# Designing a minibinder against GlvR

Our target is the HTH-type transcriptional regulator GlvR from Thomasclavelia ramosa, or possibly just one domain of it.

Target sequence: MLINQLDDEIIKNLSQSELYILHYVYDHPDEVIDMSIQELAKAVAFSSATILRFCKKLNFSGFAEFKFALKQQNKEIANLKKPISSMDSITSLYDDID

Starting minibinder, 83 residues: MSELEKEIEEIVDNYIEFAVKLVRLGVSSDELKWLAPHLVPRIRKVAAGEDPEKVERLAEKAAEKLLAAIEEAEKEREEAEQQ

Folding the sequences together gives this model.
């Protein structure tokens, strides 16, 4: 998850507006990667300047770098959603019928 | 569990996971209370095809579950600080 990859000290110091933006990204990860900064600003009802400051506060050079990092995280999350090791025994799913 | 109930549970679980993580990192519950009124219209939109009374019940239950999880995480953090 994006939160797990961010510095804890950065997260603690986020403003209310920045927490709102962070939550939106957390909740819409596949949509945000296809948005322009203007589209995201409209979606969260903040200015593009606010979005840019959010990205810079998270130590990205700007929105493009932020989106690239988000794309990498989404790829990792998608790989983790594939069958879990507790499902190494696929037959255990079928044995639950009894 | 219906497709609707699974979708709602996923949405609520995502809100809870976000909020609890931040509480454990020291964000106060007061700074996260806005998540509940933000969650309610999200549930209403997803359940819009249902009976209006059921939609309100689902939204209320979702908000209650979120707030309870936030309070629980804050209590756990306060107990840990007393050690």
């Amino acid at each position: 998850m994006l939160i797990n990859q961010l510095d804890d000290e950065i997260i603690k110091n986020l403003s209310q507006s920045e927490l709102y933006i962070l939550h939106y990204v957390y909740d819409h990860p596949d949509e945000v990667i296809d948005m322009s900064i203007q589209e995201l600003a409209k979606a969260v009802a903040f200015s593009s300047a606010t979005i840019l400051r959010f990205c810079k506060k998270l130590n990205f050079s700007g929105f493009a770098e932020f989106k690239f990092a988000l794309k990498q995280q989404n790829k990792e999350i998608a790989n983790l959603k594939k069958p879990i090791s507790s499902m190494d025994s696929i037959t255990s799913l079928y044995d639950d019928i009894d | 569990m219906s497709e609707l109930e699974k979708e709602i549970e996923e949405i609520v679980d995502n809100y809870i996971e976000f909020a609890v993580k931040l509480v454990r990192l020291g964000v106060s519950s007061d700074e996260l209370k806005w998540l509940a009124p933000h969650l309610v219209p999200r549930i209403r939109k997803v359940a819009a095809g249902e009976d209006p009374e059921k939609v309100e019940r689902l939204a209320e239950k979702a908000a209650e579950k979120l707030l309870a999880a936030i309070e629980e995480a804050e209590k756990e953090r306060e107990e840990a600080e007393q050690q």

The starting design lays two helices against a mostly helical patch of the target. On binder helix 1, F18 nestles among target I3, L22, H23 and Y26, while Y15 rests on H23 and L25 on D8 and I11. Binder E17 and K21 hydrogen-bond to target Y26 and N4, respectively.

On binder helix 2, W34 lies against target Q16, L19, Y20 and H23, and L35 also touches H23. The backbone of binder E31 hydrogen-bonds to target Q16, H38 leans on and hydrogen-bonds to Y20, and R42 forms a salt bridge with D27.

Every structure and binding effect here is computed, not measured. Each variant is made from, and compared with, the best design so far: the incumbent.

## 1. Positions 15 and 18

Does the variant with Y to H at position 15 and F to V at position 18 gain or lose affinity?

Result: It loses a great deal of predicted affinity.

No reliable placement emerges, so the new contacts are unknown. Both mutations shrink aromatic side chains that touch target H23, which plausibly leaves the interface underfilled, but we cannot divide the blame.

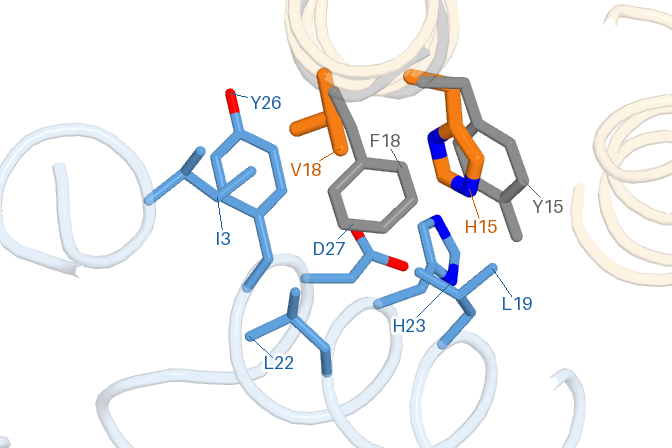
Y to H at position 15 and F to V at position 18, overlaid on the earlier pose near target I3, L22, H23 and Y26, with old side chains gray, new ones orange and target residues blue. Dashes in these pictures mark polar contacts in a single prediction; the text goes by what most predictions agree on, which may be fewer bonds.

## 2. Positions 18 and 25

Do F to W at position 18 and L to Y at position 25 hurt binding?

Result: Yes, they hurt predicted binding badly.

Both side chains grow, and the model cannot settle on an arrangement. Tryptophan may crowd the space between target I3, L22, H23 and Y26, or tyrosine may fit poorly beside D8 and I11.

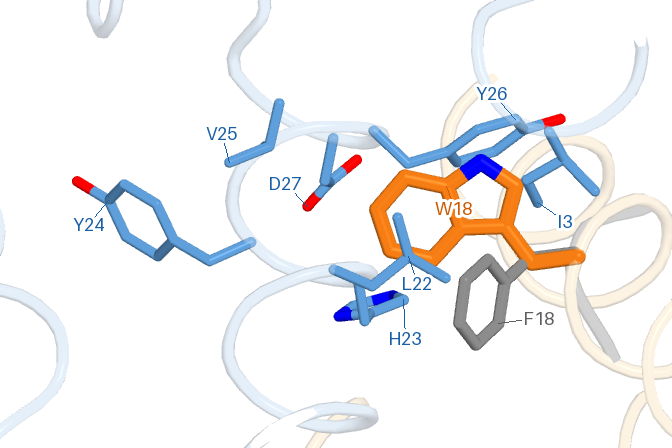
F to W at position 18, overlaid on the earlier pose near target I3, L22, H23 and Y26.

## 3. Positions 25 and 42

How do L to F at position 25 and R to K at position 42 alter the interaction?

Result: The predicted interaction is diminished.

The docking becomes uncertain. Phenylalanine brings a rigid ring to target D8 and I11, while lysine keeps the positive charge facing D27 but lacks arginine's reach and forked tip. Either could be responsible.

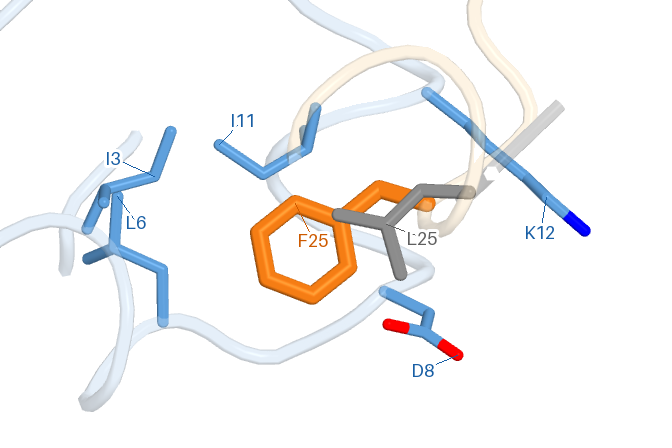
L to F at position 25, beside target D8 and I11.

## 4. Position 18

Does affinity rise or fall with F to Q at position 18?

Result: Predicted affinity falls sharply.

This mutation stands alone, and it leaves no dependable model of the complex. A polar amide is probably a poor replacement for a ring lying against target I3, L22, H23 and Y26.

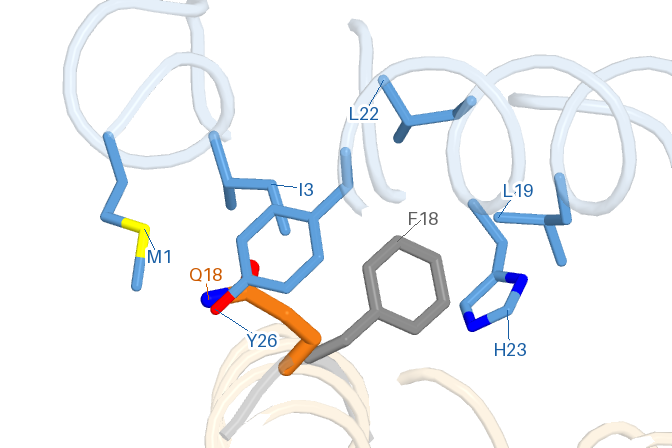
F to Q at position 18, overlaid on the earlier pose near target I3, L22, H23 and Y26.

## 5. Position 42

Is R to Y at position 42 harmful to binding?

Result: Yes, it is predicted to do severe harm.

A neutral tyrosine cannot reproduce the salt bridge to target D27. With the variant's placement unresolved, we can only infer that this charge pair helps anchor helix 2.

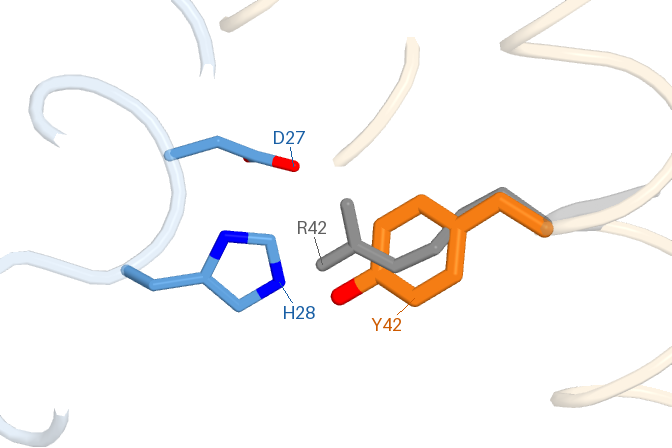
R to Y at position 42, overlaid on the earlier pose near target D27 and H28.

## 6. Position 18

What does F to M at position 18 do to the interaction?

Result: The computed interaction is greatly diminished.

Methionine is hydrophobic, yet it yields no trustworthy binding geometry. Greasiness alone seems insufficient: a flexible chain lacks the flat face that phenylalanine offers target H23 and Y26.

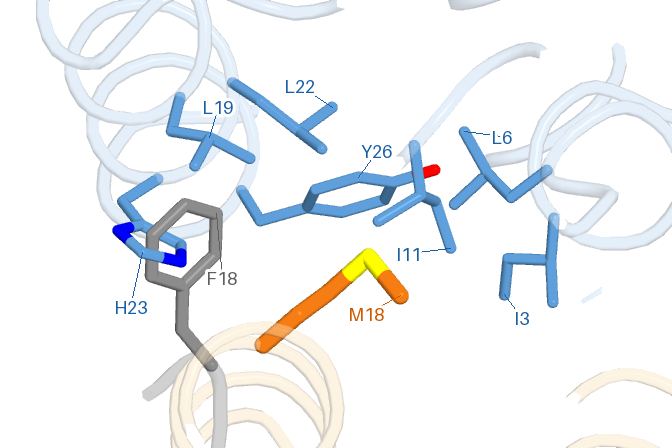
M replacing F at position 18, among target I3, L22, H23 and Y26.

## 7. Position 35

Does the variant with L to A at position 35 gain or lose affinity?

Result: It loses predicted affinity.

Leucine rests against target H23, and a methyl group has far less reach. The new arrangement is uncertain, but lost packing around that histidine is a reasonable explanation.

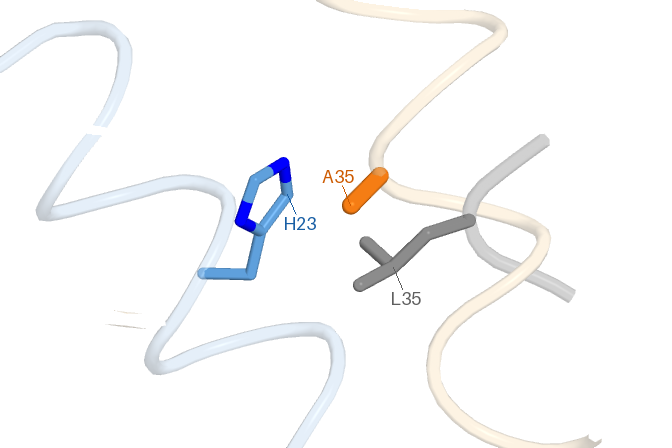
L to A at position 35, beside target H23.

## 8. Position 31

Does E to R at position 31 hurt binding?

Result: No, it helps predicted binding enormously, and this variant becomes the incumbent.

Glutamate contributes only its backbone hydrogen bond to target Q16. Arginine keeps that, bonds to Q16 through its side chain, lies against L19, and hydrogen-bonds to the backbone of K12, L14 and S15. The likely reason is that backbone carbonyls around this target loop need donors, which arginine supplies and glutamate cannot.

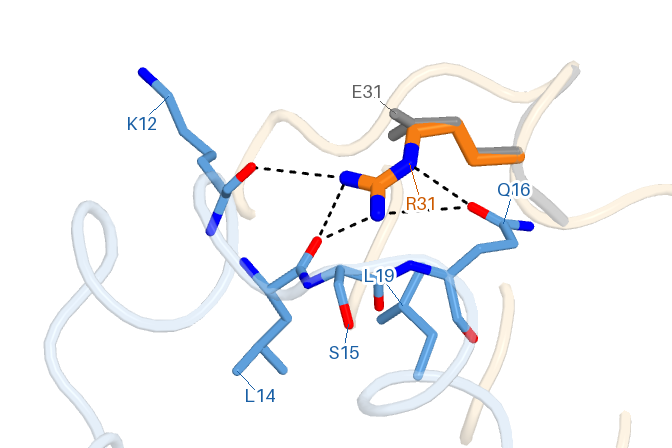
E to R at position 31, with the old binder overlaid on the new pose near target K12, L14, S15, Q16 and L19.

## 9. Position 5

How does E to D at position 5 alter the interaction?

Result: It leaves the predicted interaction essentially unaltered, and the incumbent stays.

Neither residue keeps a lasting contact with the target. Shortening this helix 1 side chain while preserving its charge apparently matters little.

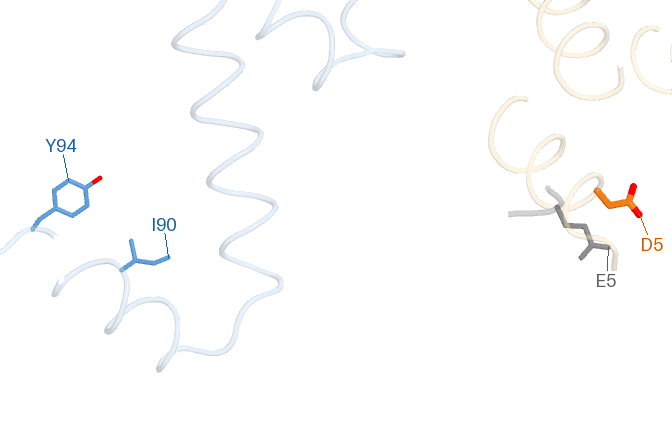
E to D at position 5, shown with target I90 and Y94.

## 10. Position 38

Is affinity gained or lost with H to Y at position 38?

Result: Predicted affinity is lost.

Tyrosine still leans on target Y20, but without histidine's hydrogen bond. Elsewhere, binder L25 picks up contact with target D8, while binder V27 loses touch with I11. The larger ring may sit less comfortably, though these changes do not establish a cause.

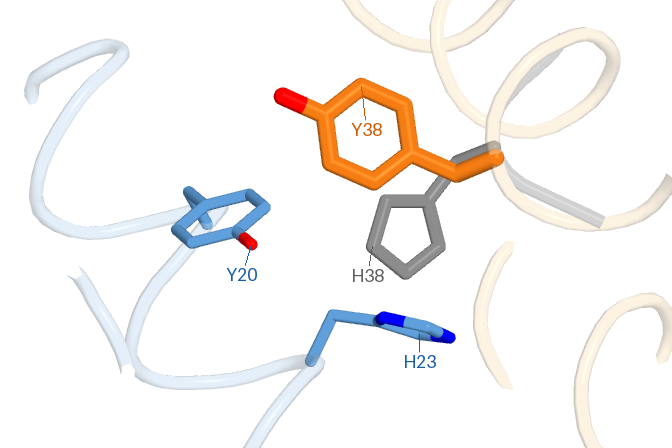
H to Y at position 38, near target Y20 and H23.

## 11. Position 14

Does binding suffer from N to R at position 14?

Result: No, predicted binding improves, and we have a new incumbent.

Asparagine simply rests against target Y26. Arginine preserves that packing and adds hydrogen bonds to Y26, one from its own backbone and one to the target's. Binder L25 also gains contact with target D8. As at position 31, a long donor seems to pay by reaching the target's main chain.

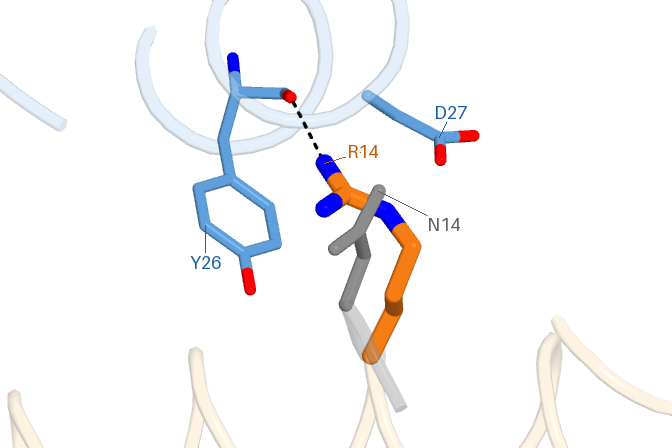
N to R at position 14, beside target Y26 and D27.

## 12. Position 18

How does the interaction respond to F to L at position 18?

Result: It is predicted to weaken drastically.

Even with both new arginines present, the model finds no convincing placement. Leucine is hydrophobic and suits a helix, so the site formed by target I3, L22, H23 and Y26 probably depends on phenylalanine's particular size and flat shape.

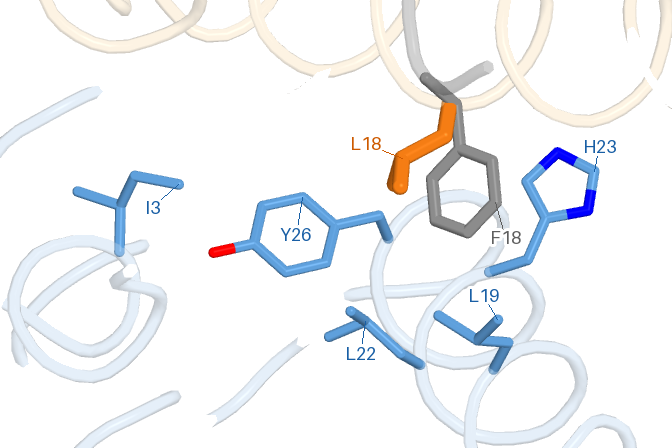
F to L at position 18, among target I3, L22, H23 and Y26.

## 13. Positions 25 and 76

Does the variant with L to K at position 25 and E to Q at position 76 gain or lose affinity?

Result: It gains predicted affinity, and both mutations pass into the new incumbent.

Lysine retains leucine's packing against target D8 and I11 and extends it to I3. It also forms a salt bridge with D8 and a hydrogen bond to the backbone of L6. A hydrocarbon stem with a charged tip suits such mixed surroundings. Position 76, on helix 3, has no lasting target contact before or after. Lysine is thus the likelier contributor, although no variant separates the two.

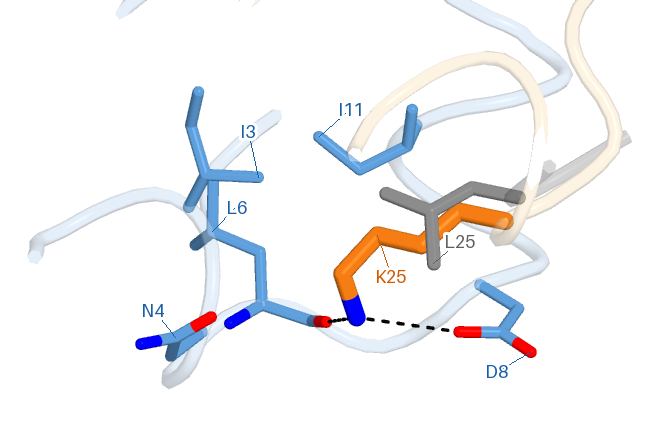
L to K at position 25, near target I3, L6, D8 and I11.

## 14. Position 38

In this incumbent, does H to Y at position 38 hurt binding?

Result: Yes, it hurts predicted binding.

Here histidine and tyrosine both merely rest on target Y20. A lost hydrogen bond therefore cannot account for both setbacks at this position, and the contacts leave this one unexplained.

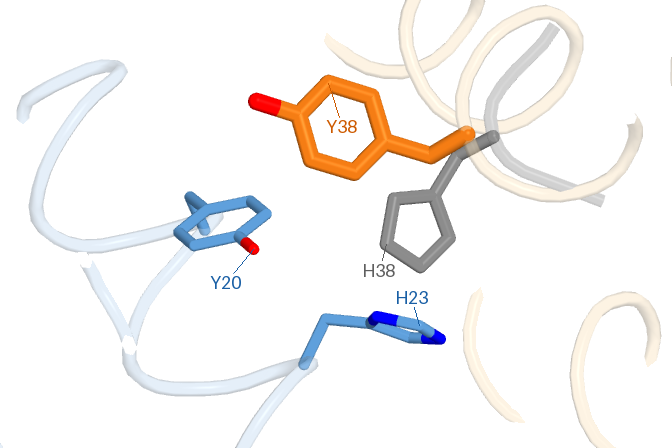
H to Y at position 38, beside target Y20 and H23.

## 15. Positions 15 and 35

How do Y to N at position 15 and L to A at position 35 alter the interaction?

Result: The predicted interaction is greatly diminished.

Asparagine trades packing on target H23 for hydrogen bonds to H23 and D27, while alanine only grazes H23. Binder R42 gains contacts with target H28 and the D27 backbone, and binder R14 with target P29. However, R14 loses its own backbone's bond to target Y26, and R31 loses its bond to the K12 backbone. Uncovering H23 may unsettle the wider interface.

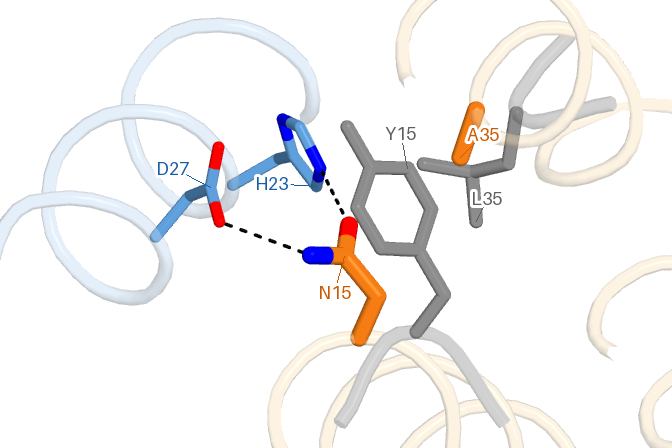
Y to N at position 15 and L to A at position 35, near target H23 and D27.

## 16. Position 15

Does affinity rise or fall with Y to N at position 15 alone?

Result: Predicted affinity falls steeply, so this mutation is damaging even with L35 intact.

Asparagine again hydrogen-bonds to target H23 and D27. Binder E17 gains packing on target Y26, and binder R14 now touches D27 and P29 but gives up its hydrogen bonds to Y26. The new polar contacts apparently cannot replace the ring and the arrangement it supports.

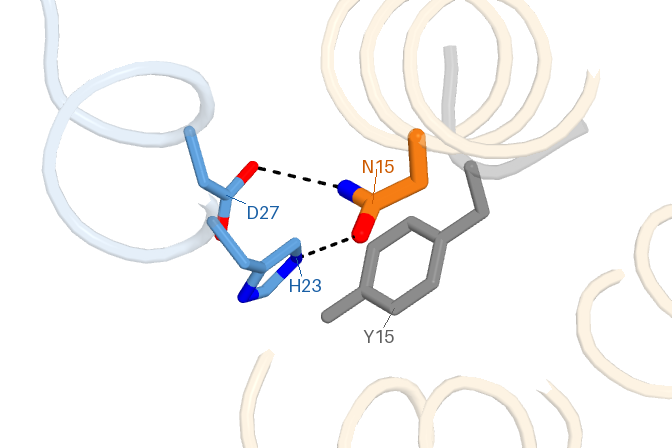
Y to N at position 15, near target H23 and D27.

## The final design

The best design is variant 13, carrying N to R at position 14, L to K at position 25, E to R at position 31 and E to Q at position 76. Its predicted binding far exceeds that of the start, and its interface is modelled with confidence.

Final sequence: MSELEKEIEEIVDRYIEFAVKLVRKGVSSDRLKWLAPHLVPRIRKVAAGEDPEKVERLAEKAAEKLLAAIEEAEKQREEAEQQ

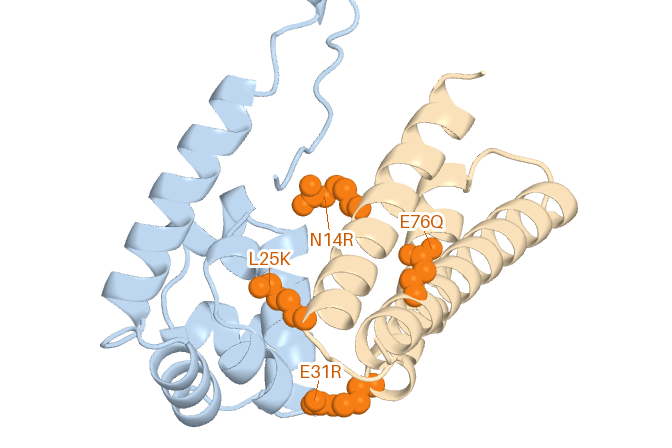
The final complex, with the target pale blue, the binder pale orange and the side chains that differ from the start as orange spheres.

## What this target wants

The predictions favor close packing around target H23: phenylalanine at binder position 18, tyrosine at 15 and leucine at 35. Binder H38 fares better than tyrosine against target Y20. Binder W34, E17 and K21 also keep contacts, though their importance is untested.

Around that core, the predictions favor long, positively charged hydrogen-bond donors. Binder R31 reaches the target backbone at K12 and L14, R14 reaches that of Y26, and R42 pairs with D27. Binder K25 pairs with target D8, though its benefit is seen only alongside Q76.

They disfavor replacing F18, even with another hydrophobic residue, shrinking Y15 or L35, and putting tyrosine at 38 or 42. Added hydrogen bonds appear most useful when the existing packing survives.